The target is a putative endonuclease from bacteria, possibly a single domain of the full protein, and the binder is a nanobody (VHH) of 119 residues. The starting design has no confidently predicted position on the target. All structures and outcomes here are computed, with the binding interface judged from a model and never measured.

Target sequence: MEKYYVYLLVSLMDNSWYIGYTSNLDERIIQHNSGRTITTSKKMPWEILYYEVSFTKQDAIAREKYLKSGMGRRYLKNRLKNQLDF

Starting nanobody sequence: QVQLVESGGGLVQAGGSLRLSCAASGSINSGSPMGWYRQAPGKQRELVATITRYGLKIYADSVKGRFTISRDNAKNTVYLQMNSLKPEDTAVYYCRHSIIGDGIAIAYWGQGTQVTVSS

Modelled complex:
């Protein structure tokens, strides 16, 4: 059964967030920290804060869209409250 | 669940060297990032160097070429070799280790070790 990861990265440069999905989380994190991803290259290094696992691509895409929304951001802040106070 | 023990700080003259060590113990997950931050009086804590989850070493611009981070995964220990020290490197140096489990990352900090560089 193939796994799809919906993940949240934090920039150690400025504490900004990046949300994405991938079938290979390890490879994608390396890619974000290699300077090859246009959206994230200027704010390296990135560290993973959170991920969720989906078992269909459709569910991962839908979840990524939700987490990028205002309500999704509020959900993440509440779920990660003690961790985000750094 | 994770304990971090820093060592190697002290007083050194400008141009000198120090080596910091940070050993992690307790409920340690695989391969999570380990790194060093520092905080000078009246300033915010800042990143000095980190080894990312996949072994990439990243340094603050102010220490590139002078500091080297390394890790011994078997001992869960990260090291910071600090060469050509300057008075502006004076700070409390903190070890940071983050562990991800069940989809959430938790960061742990050491108590800090003082580094003082006299001119």
């Amino acid at each position: 059964m193939e796994k799809y990861y919906v993940y949240l990265l934090v920039s150690l440069m400025d504490n900004s967030w990046y949300i994405g999905y991938t079938s290979n989380l390890d490879e994608r994190i390396i890619q974000h920290n290699s300077g090859r991803t246009i959206t994230t290259s200027k704010k390296m290094p990135w560290e993973i804060l959170y991920y969720e696992v989906s078992f269909t691509k459709q569910d991962a895409i839908a979840r990524e869209k939700y987490l990028k929304s205002g309500m999704g951001r509020r959900y993440l802040k509440n779920r990660l409250k003690n961790q985000l106070d750094f | 669940q994770v304990q971090l023990v820093e060592s190697g700080g002290g007083l050194v003259q400008a141009g000198g060297s120090l080596r910091l060590s940070c050993a992690a113990s307790g409920s340690i997950n695989s391969g999570s990032p380990m790194g060093w931050y520092r905080q000078a009086p009246g300033k915010q804590r800042e990143l000095v160097a980190t080894i990312t989850r996949y072994g990439l070493k990243i340094y603050a611009d102010s220490v590139k070429g002078r500091f080297t981070i390394s890790r011994d995964n078997a001992k869960n220990t990260v090291y910071l070799q600090m060469n050509s020290l300057k008075p502006e490197d004076t700070a409390v140096y903190y070890c940071r280790h983050s562990i991800i489990g069940d989809g959430i990352a938790i960061a742990y900090w050491g108590q800090g070790t003082q580094v003082t560089v006299s001119s």

Residues are numbered sequentially along each chain, not by an antibody scheme. Each candidate is made from the best design so far, called the template, and compared with it. All replacements are in the nanobody, whose binding loops are CDR1, CDR2 and CDR3.

What does phenylalanine in place of Thr52, in CDR2, do to the starting design?

Result: Predicted affinity increases. The nanobody now takes a defined position, with Phe52 lying against target Asn33 and Pro45. The broad ring probably offers a packing surface that the small threonine cannot. This candidate becomes the template.

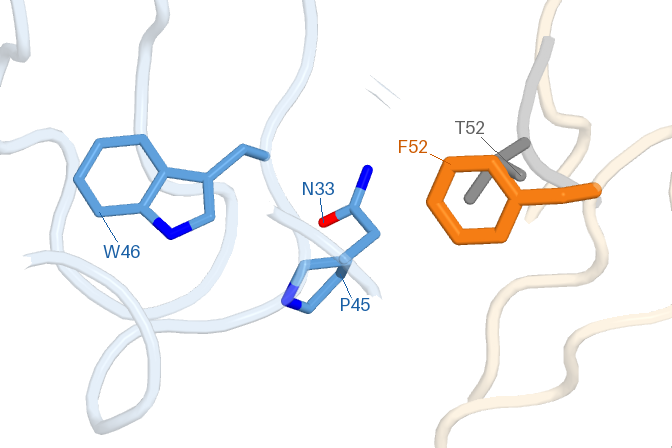
Phenylalanine in place of Thr52 near target Asn33, Pro45 and Trp46, with the old side chain gray, the new one orange and target residues blue. Dashes in these pictures mark polar contacts in a single prediction; the text follows the consensus of the predictions, so the two can differ.

What follows from lysine in place of Arg53, also in CDR2?

Result: Predicted binding is unchanged. Both side chains are positively charged, and neither keeps a steady contact with the target. Arg53 stays.

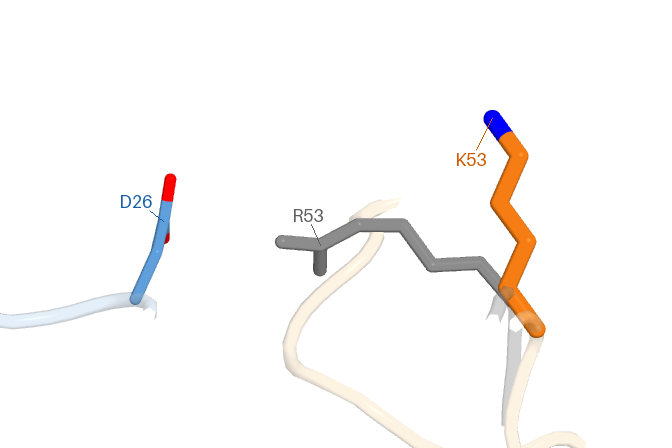
Lysine in place of Arg53, shown with target Asp26.

How does a candidate fare with tyrosine in place of Phe52 and, in CDR3, proline in place of Gly103?

Result: It is expected to be a weaker binder, and the model no longer places it confidently. In the template, Phe52 rests on target Asn33 and Pro45, while Gly103 makes a backbone-to-backbone hydrogen bond with target Tyr51. Proline restricts the backbone and lacks an amide hydrogen, so it may disrupt that pairing, but tyrosine's added hydroxyl could also be responsible. Neither is kept.

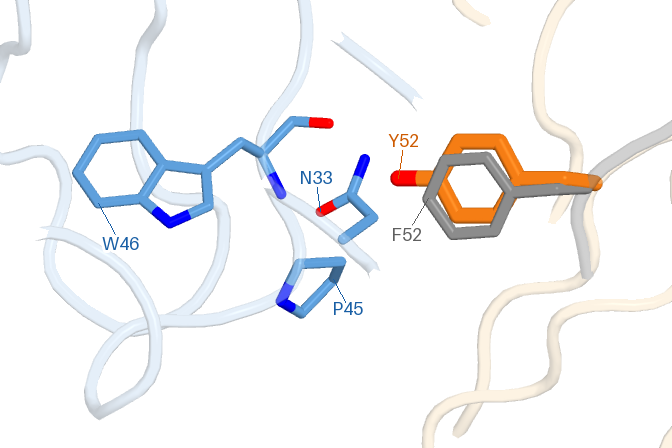
Tyrosine in place of Phe52 near target Asn33, Pro45 and Trp46, with the candidate laid onto the template's pose.

What happens with phenylalanine in place of Ile58, in CDR2?

Result: The candidate is predicted to bind more tightly. Isoleucine packs against target Met44 and Pro45; phenylalanine keeps both and also reaches target Asn33. The larger ring seems to bridge the target's loop and the neighboring helix. Phe58 joins the template.

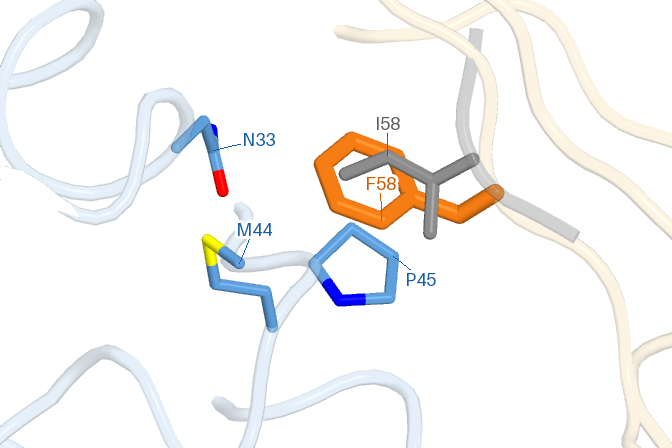
Phenylalanine in place of Ile58, with target Asn33, Met44 and Pro45.

What is the effect of aspartate in place of Ile100, in CDR3?

Result: Predicted affinity decreases. Isoleucine lies against Ile48 and Tyr51 on a target strand. Aspartate still touches Tyr51 and hydrogen-bonds to it, but loses Ile48. The new bond probably cannot repay the lost nonpolar packing and the cost of drawing a charge out of water. Ile100 remains.

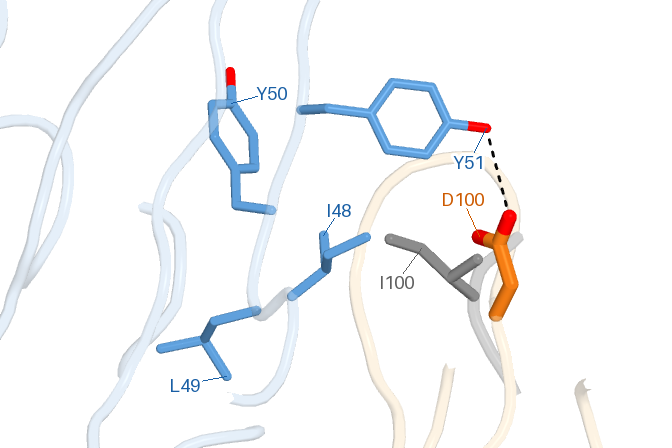
Aspartate in place of Ile100, beside target Ile48, Leu49, Tyr50 and Tyr51.

And histidine in place of Ser98, in the same loop?

Result: Predicted binding is reduced. Serine hydrogen-bonds to target Glu47. Histidine does too, while also packing on target Glu47 and Ile48 and bonding to the Ile48 backbone. These added contacts do not explain the outcome, though the ring may be an awkward fit. The template keeps Ser98.

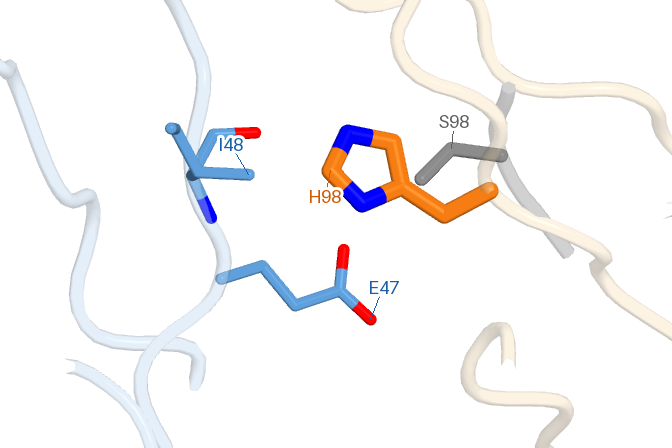
Histidine in place of Ser98, with target Glu47 and Ile48.

How does serine in place of Pro33, in CDR1, affect the design?

Result: Predicted binding is improved. Proline only rests against target Glu47, whereas serine hydrogen-bonds to it. A small polar residue is plausibly a better neighbor for this acidic side chain. Ser33 is carried forward.

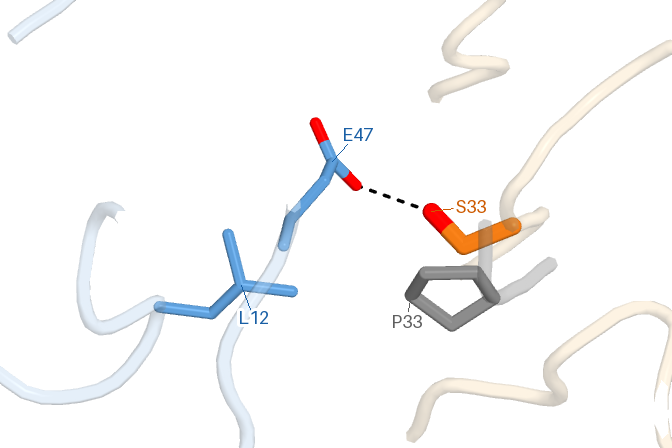
Serine in place of Pro33, with target Leu12 and Glu47.

What comes of glutamine in place of Ser32, in CDR1, together with leucine in place of Phe52?

Result: This candidate is expected to be a stronger binder. Ser32 only grazes target Glu47, while the longer glutamine packs on target Glu47 and Ile48 and hydrogen-bonds to the Ile48 backbone. Leu52 keeps target Asn33 but gives up the phenylalanine's contacts with target Pro45 and Trp46.

Elsewhere, nanobody Arg45 gains a salt bridge with target Asp85, nanobody Ala105 and Ala107 settle against target Phe86, and nanobody Thr50 loses its packing on target Pro45. Neither replacement can take the credit alone, and both enter the template.

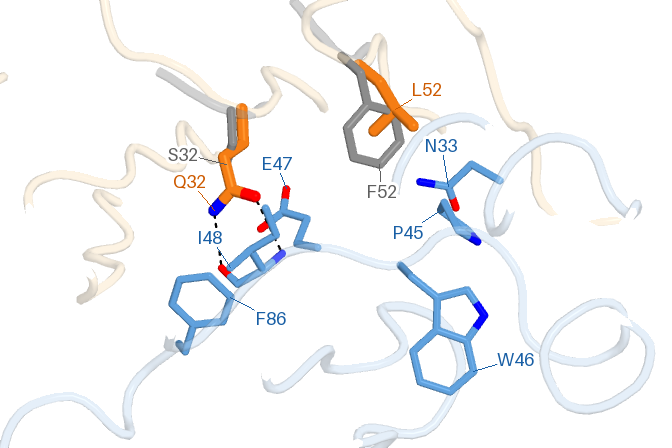
Glutamine in place of Ser32 and leucine in place of Phe52, with target Asn33, Pro45, Trp46, Glu47, Ile48 and Phe86.

What does methionine in place of Gly103 do?

Result: Predicted affinity stays about the same. The backbone hydrogen bond with target Tyr51 persists, and the new side chain lies against target Tyr50 and Glu52 without evident benefit. The backbone seems to be what matters here, and Gly103 stays.

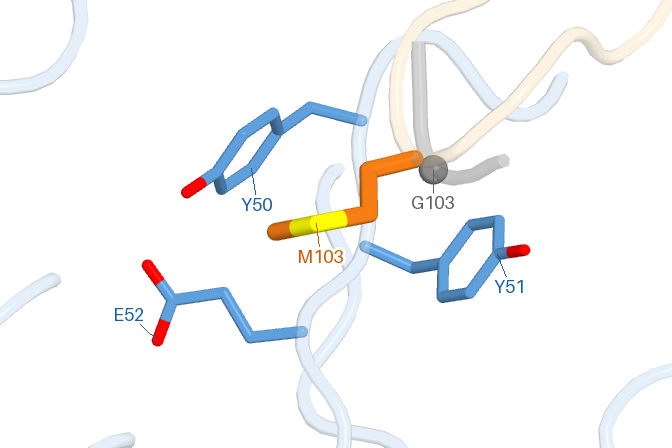
Methionine in place of Gly103, with target Tyr50, Tyr51 and Glu52.

What about glutamate in place of Asp102, in CDR3?

Result: Predicted binding is unchanged. The acidic side chain grows longer, but neither version has a lasting contact with the target. Asp102 is retained.

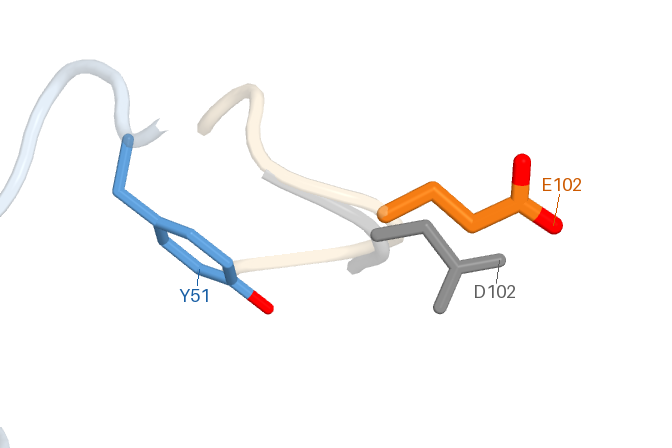
Glutamate in place of Asp102, shown with target Tyr51.

How does a candidate fare with threonine in place of Gln32, leucine in place of Tyr54 in CDR2, and histidine in place of Arg96 in CDR3?

Result: It is predicted to bind more weakly. Thr32 loses glutamine's hold on target Glu47 and Ile48. Leu54 keeps packing on target Asp26 and Ile30 and adds Ile29, but cannot make tyrosine's hydrogen bond to Asp26. His96 still touches target Phe86 but lacks arginine's salt bridge with target Glu47. Nanobody Trp109 also gains contact with target Phe86 as Ala105 loses it.

The lost polar contacts are a likely cause, though their shares cannot be separated. The template stands.

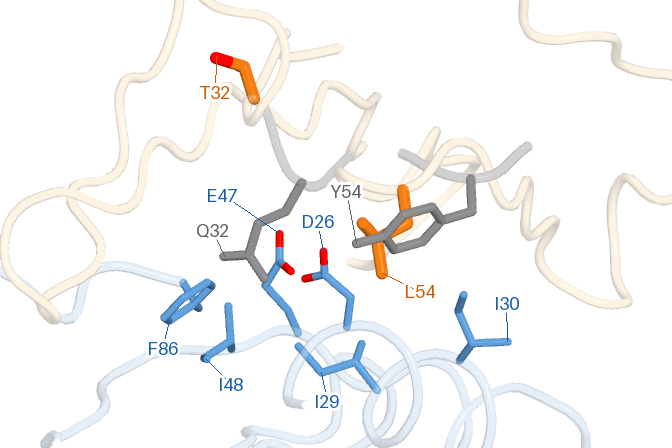
Threonine in place of Gln32 and leucine in place of Tyr54, with target Asp26, Ile29, Ile30, Glu47, Ile48 and Phe86.

What happens with leucine in place of Ile100?

Result: Predicted affinity holds about level. Leucine covers target Ile48 and Tyr51 as isoleucine does, and the backbone of nanobody Gly103 gains a hydrogen bond to target Tyr51. Set beside the aspartate candidate, this suggests that nonpolar character counts for more than exact branching. Ile100 stays.

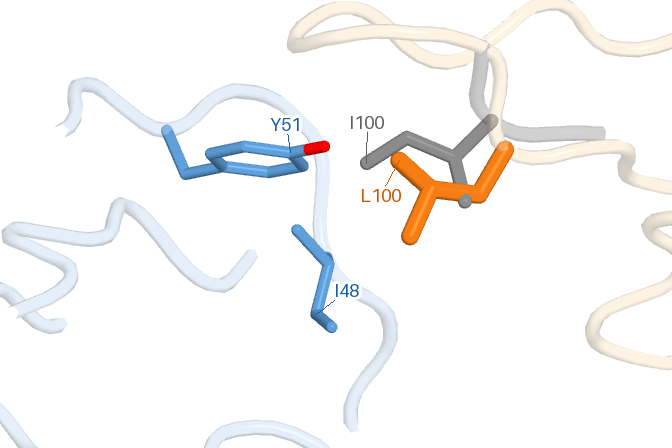
Leucine in place of Ile100, with target Ile48 and Tyr51.

What follows from asparagine in place of Ser30 in CDR1, phenylalanine in place of Leu52, and valine in place of Ile106 in CDR3?

Result: Predicted affinity increases. Leu52 touches target Asn33, whereas the restored ring lies across target Pro45, Trp46 and Glu47, and nanobody Tyr54 gains a hydrogen bond to target Asn33. Position 30 has no steady contact before or after, and position 106 only brushes target Phe86 either way. The contacts point toward Phe52, but this candidate does not isolate it. All three go into the template.

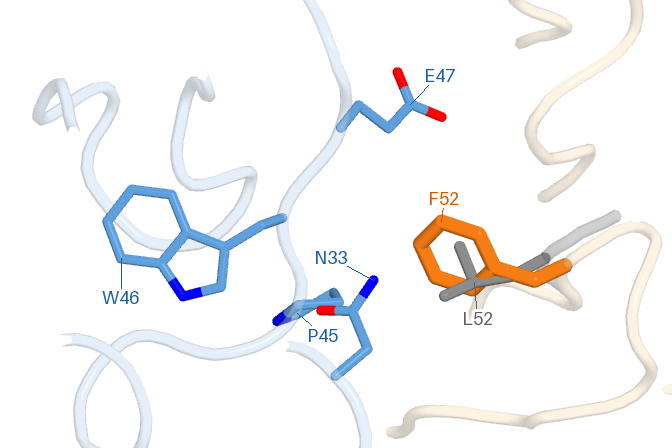
Phenylalanine in place of Leu52, with target Asn33, Pro45, Trp46 and Glu47.

What is the effect of tyrosine in place of Phe58 along with methionine in place of Ala107, in CDR3?

Result: Predicted binding is reduced. Tyr58 keeps target Met44 and Pro45 but loses Asn33. Ala107 sits against target Phe86, while methionine only skims target Leu49 and Gln83. Nanobody Ser98 and Ala105 also lose Phe86, and Trp109 loses its hydrogen bond to the backbone of target Asp85. Methionine's bulk may displace the target's C-terminal tail, although the tyrosine could contribute too. Both are dropped.

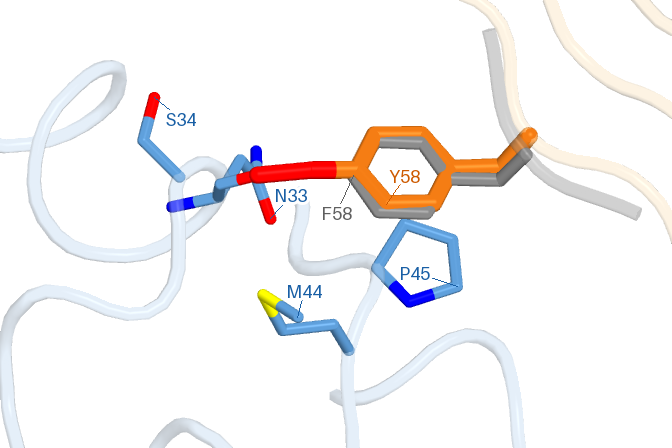
Tyrosine in place of Phe58, with target Asn33, Ser34, Met44 and Pro45.

What comes of methionine in place of Thr50, in CDR2, with asparagine in place of Ser98?

Result: The candidate is expected to be a weaker binder. Thr50 lightly touches target Leu12 and Pro45, and methionine packs properly on Leu12. Asn98 keeps the hydrogen bond to target Glu47 and packs against it, but loses serine's contact with target Phe86. Nanobody Ala105 and Ala107 lose Phe86 as well, and the bond from Trp109 to the target Asp85 backbone disappears. The loosened tail may outweigh the new packing, whichever replacement causes it. Neither is kept.

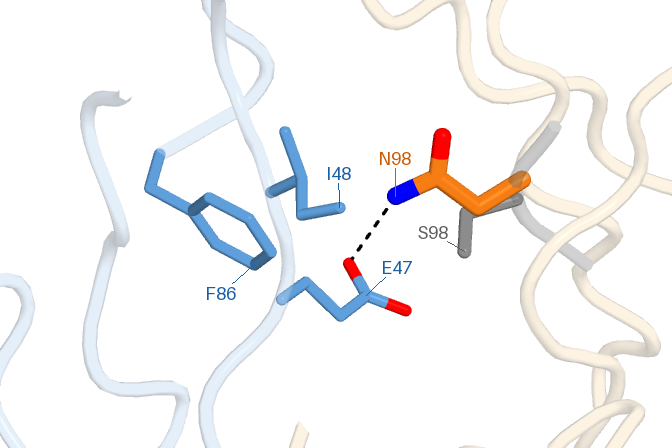
Asparagine in place of Ser98, with target Glu47, Ile48 and Phe86.

How do serine in place of Tyr54 and arginine in place of Asp102 act together?

Result: Predicted binding is essentially unchanged. Ser54 still touches target Ile30 but lacks tyrosine's hydrogen bond to target Asn33. Position 102 only grazes target Tyr51 with either charge, and nanobody Ser98 loses contact with target Phe86. The template stays as it is.

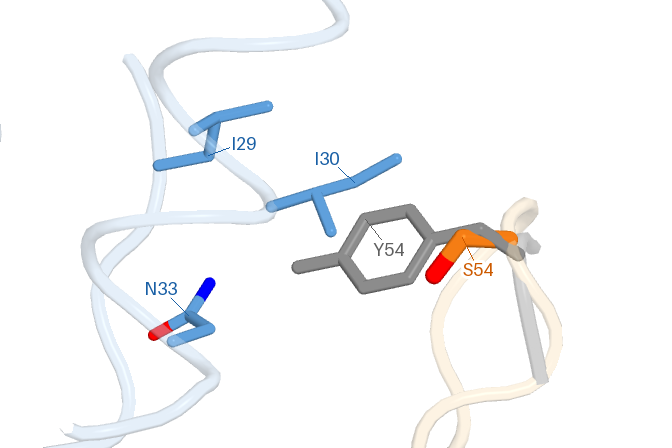
Serine in place of Tyr54, with target Ile29, Ile30 and Asn33.

What does serine in place of Tyr54 do by itself?

Result: Again, predicted affinity is about the same. Contact with target Ile30 remains and the bond to target Asn33 goes, so that bond appears dispensable. The charge reversal at nanobody position 102 therefore seems to have been neutral too. Tyr54 remains.

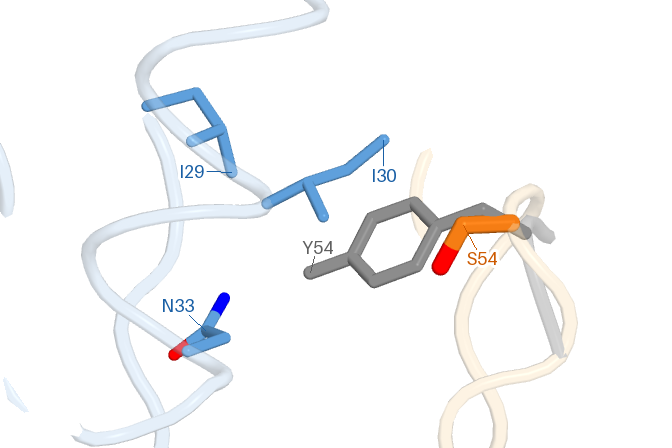
Serine alone in place of Tyr54, beside target Ile29, Ile30 and Asn33.

What happens with serine in place of Leu56, in CDR2, and leucine in place of Arg96?

Result: Predicted affinity decreases sharply, and the candidate has no reliable placement on the target. In the template, Leu56 packs on target Asn33 and Arg96 forms a salt bridge with target Glu47. Leucine cannot pair with that charge, and serine offers little packing surface. The salt bridge is a plausible cause, since the His96 candidate also loses it and declines, but Arg96 is never replaced alone. Both are discarded.

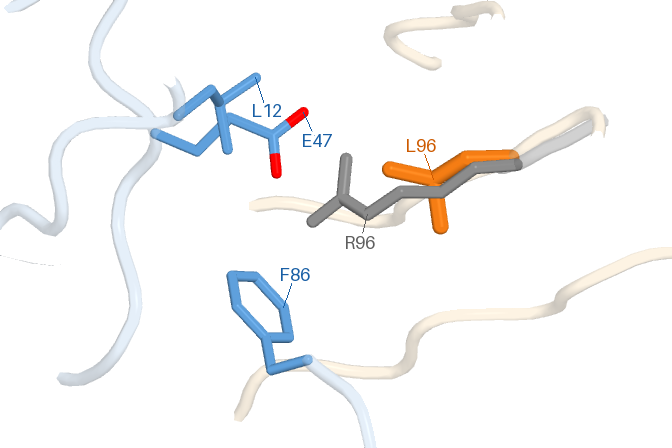
Leucine in place of Arg96 near target Leu12, Glu47 and Phe86, with the candidate laid onto the template's pose.

How does a candidate fare with tryptophan in place of Tyr54 and lysine in place of Leu56?

Result: Predicted binding is about unchanged. Trp54 keeps target Ile30 and trades the hydrogen bond to target Asn33 for packing on target Ile29. Lys56 has only a glancing contact with target Asn33, which nanobody Phe52 now packs against. These small shifts may offset one another, and the template is retained.

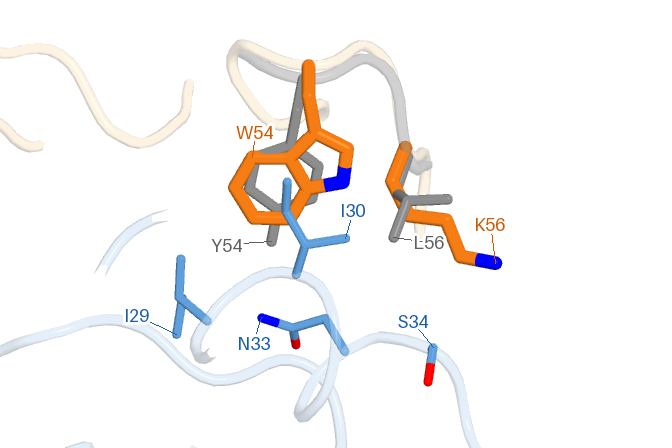
Tryptophan in place of Tyr54 and lysine in place of Leu56, with target Ile29, Ile30, Asn33 and Ser34.

The best design overall is the candidate that introduces Asn30 and Val106 and restores Phe52, while inheriting Gln32, Ser33 and Phe58. It has a confidently modelled interface and is predicted to bind far more tightly than the starting design.

Final nanobody sequence: QVQLVESGGGLVQAGGSLRLSCAASGSINNGQSMGWYRQAPGKQRELVATIFRYGLKFYADSVKGRFTISRDNAKNTVYLQMNSLKPEDTAVYYCRHSIIGDGIAVAYWGQGTQVTVSS

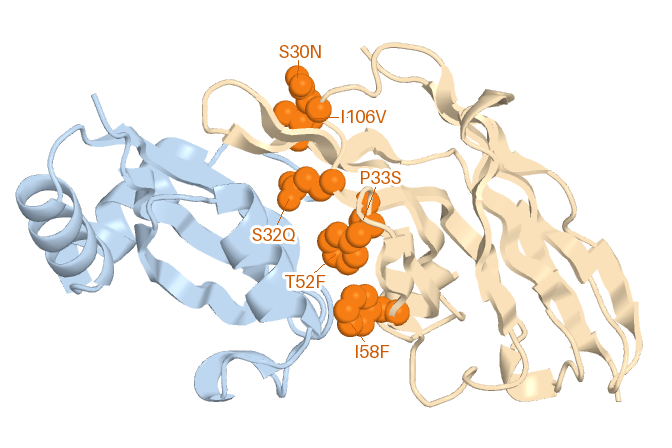
The whole final complex, with the target pale blue, the nanobody pale orange and side chains that differ from the start as orange spheres.

The predictions favor a binder that surrounds target Glu47 with polar partners: a positive charge at Arg96 and small hydrogen-bonding side chains at Ser33 and Ser98, with Gln32 reaching the backbone of target Ile48. Alongside, they favor phenylalanine at nanobody positions 52 and 58, covering target Asn33 and the stretch from Met44 to Glu47.

Along the target strand, the models favor isoleucine or leucine at nanobody position 100, against target Ile48 and Tyr51, and backbone pairing of Gly103 and Ala105 with target Tyr51 and Leu49. At the target's tail, the small nanobody residues Ser98, Ala105 and Ala107 accommodate Phe86, while framework Arg45 and Trp109 hold target Asp85. Nanobody positions 53, 54 and 102 tolerate the replacements tried.

The predictions argue against aspartate at nanobody position 100 and histidine at 98, even though each adds a hydrogen bond. Less certainly, because the evidence comes from combined replacements, they advise against proline at 103, larger side chains that unseat target Phe86, and giving up the salt bridge between Arg96 and target Glu47.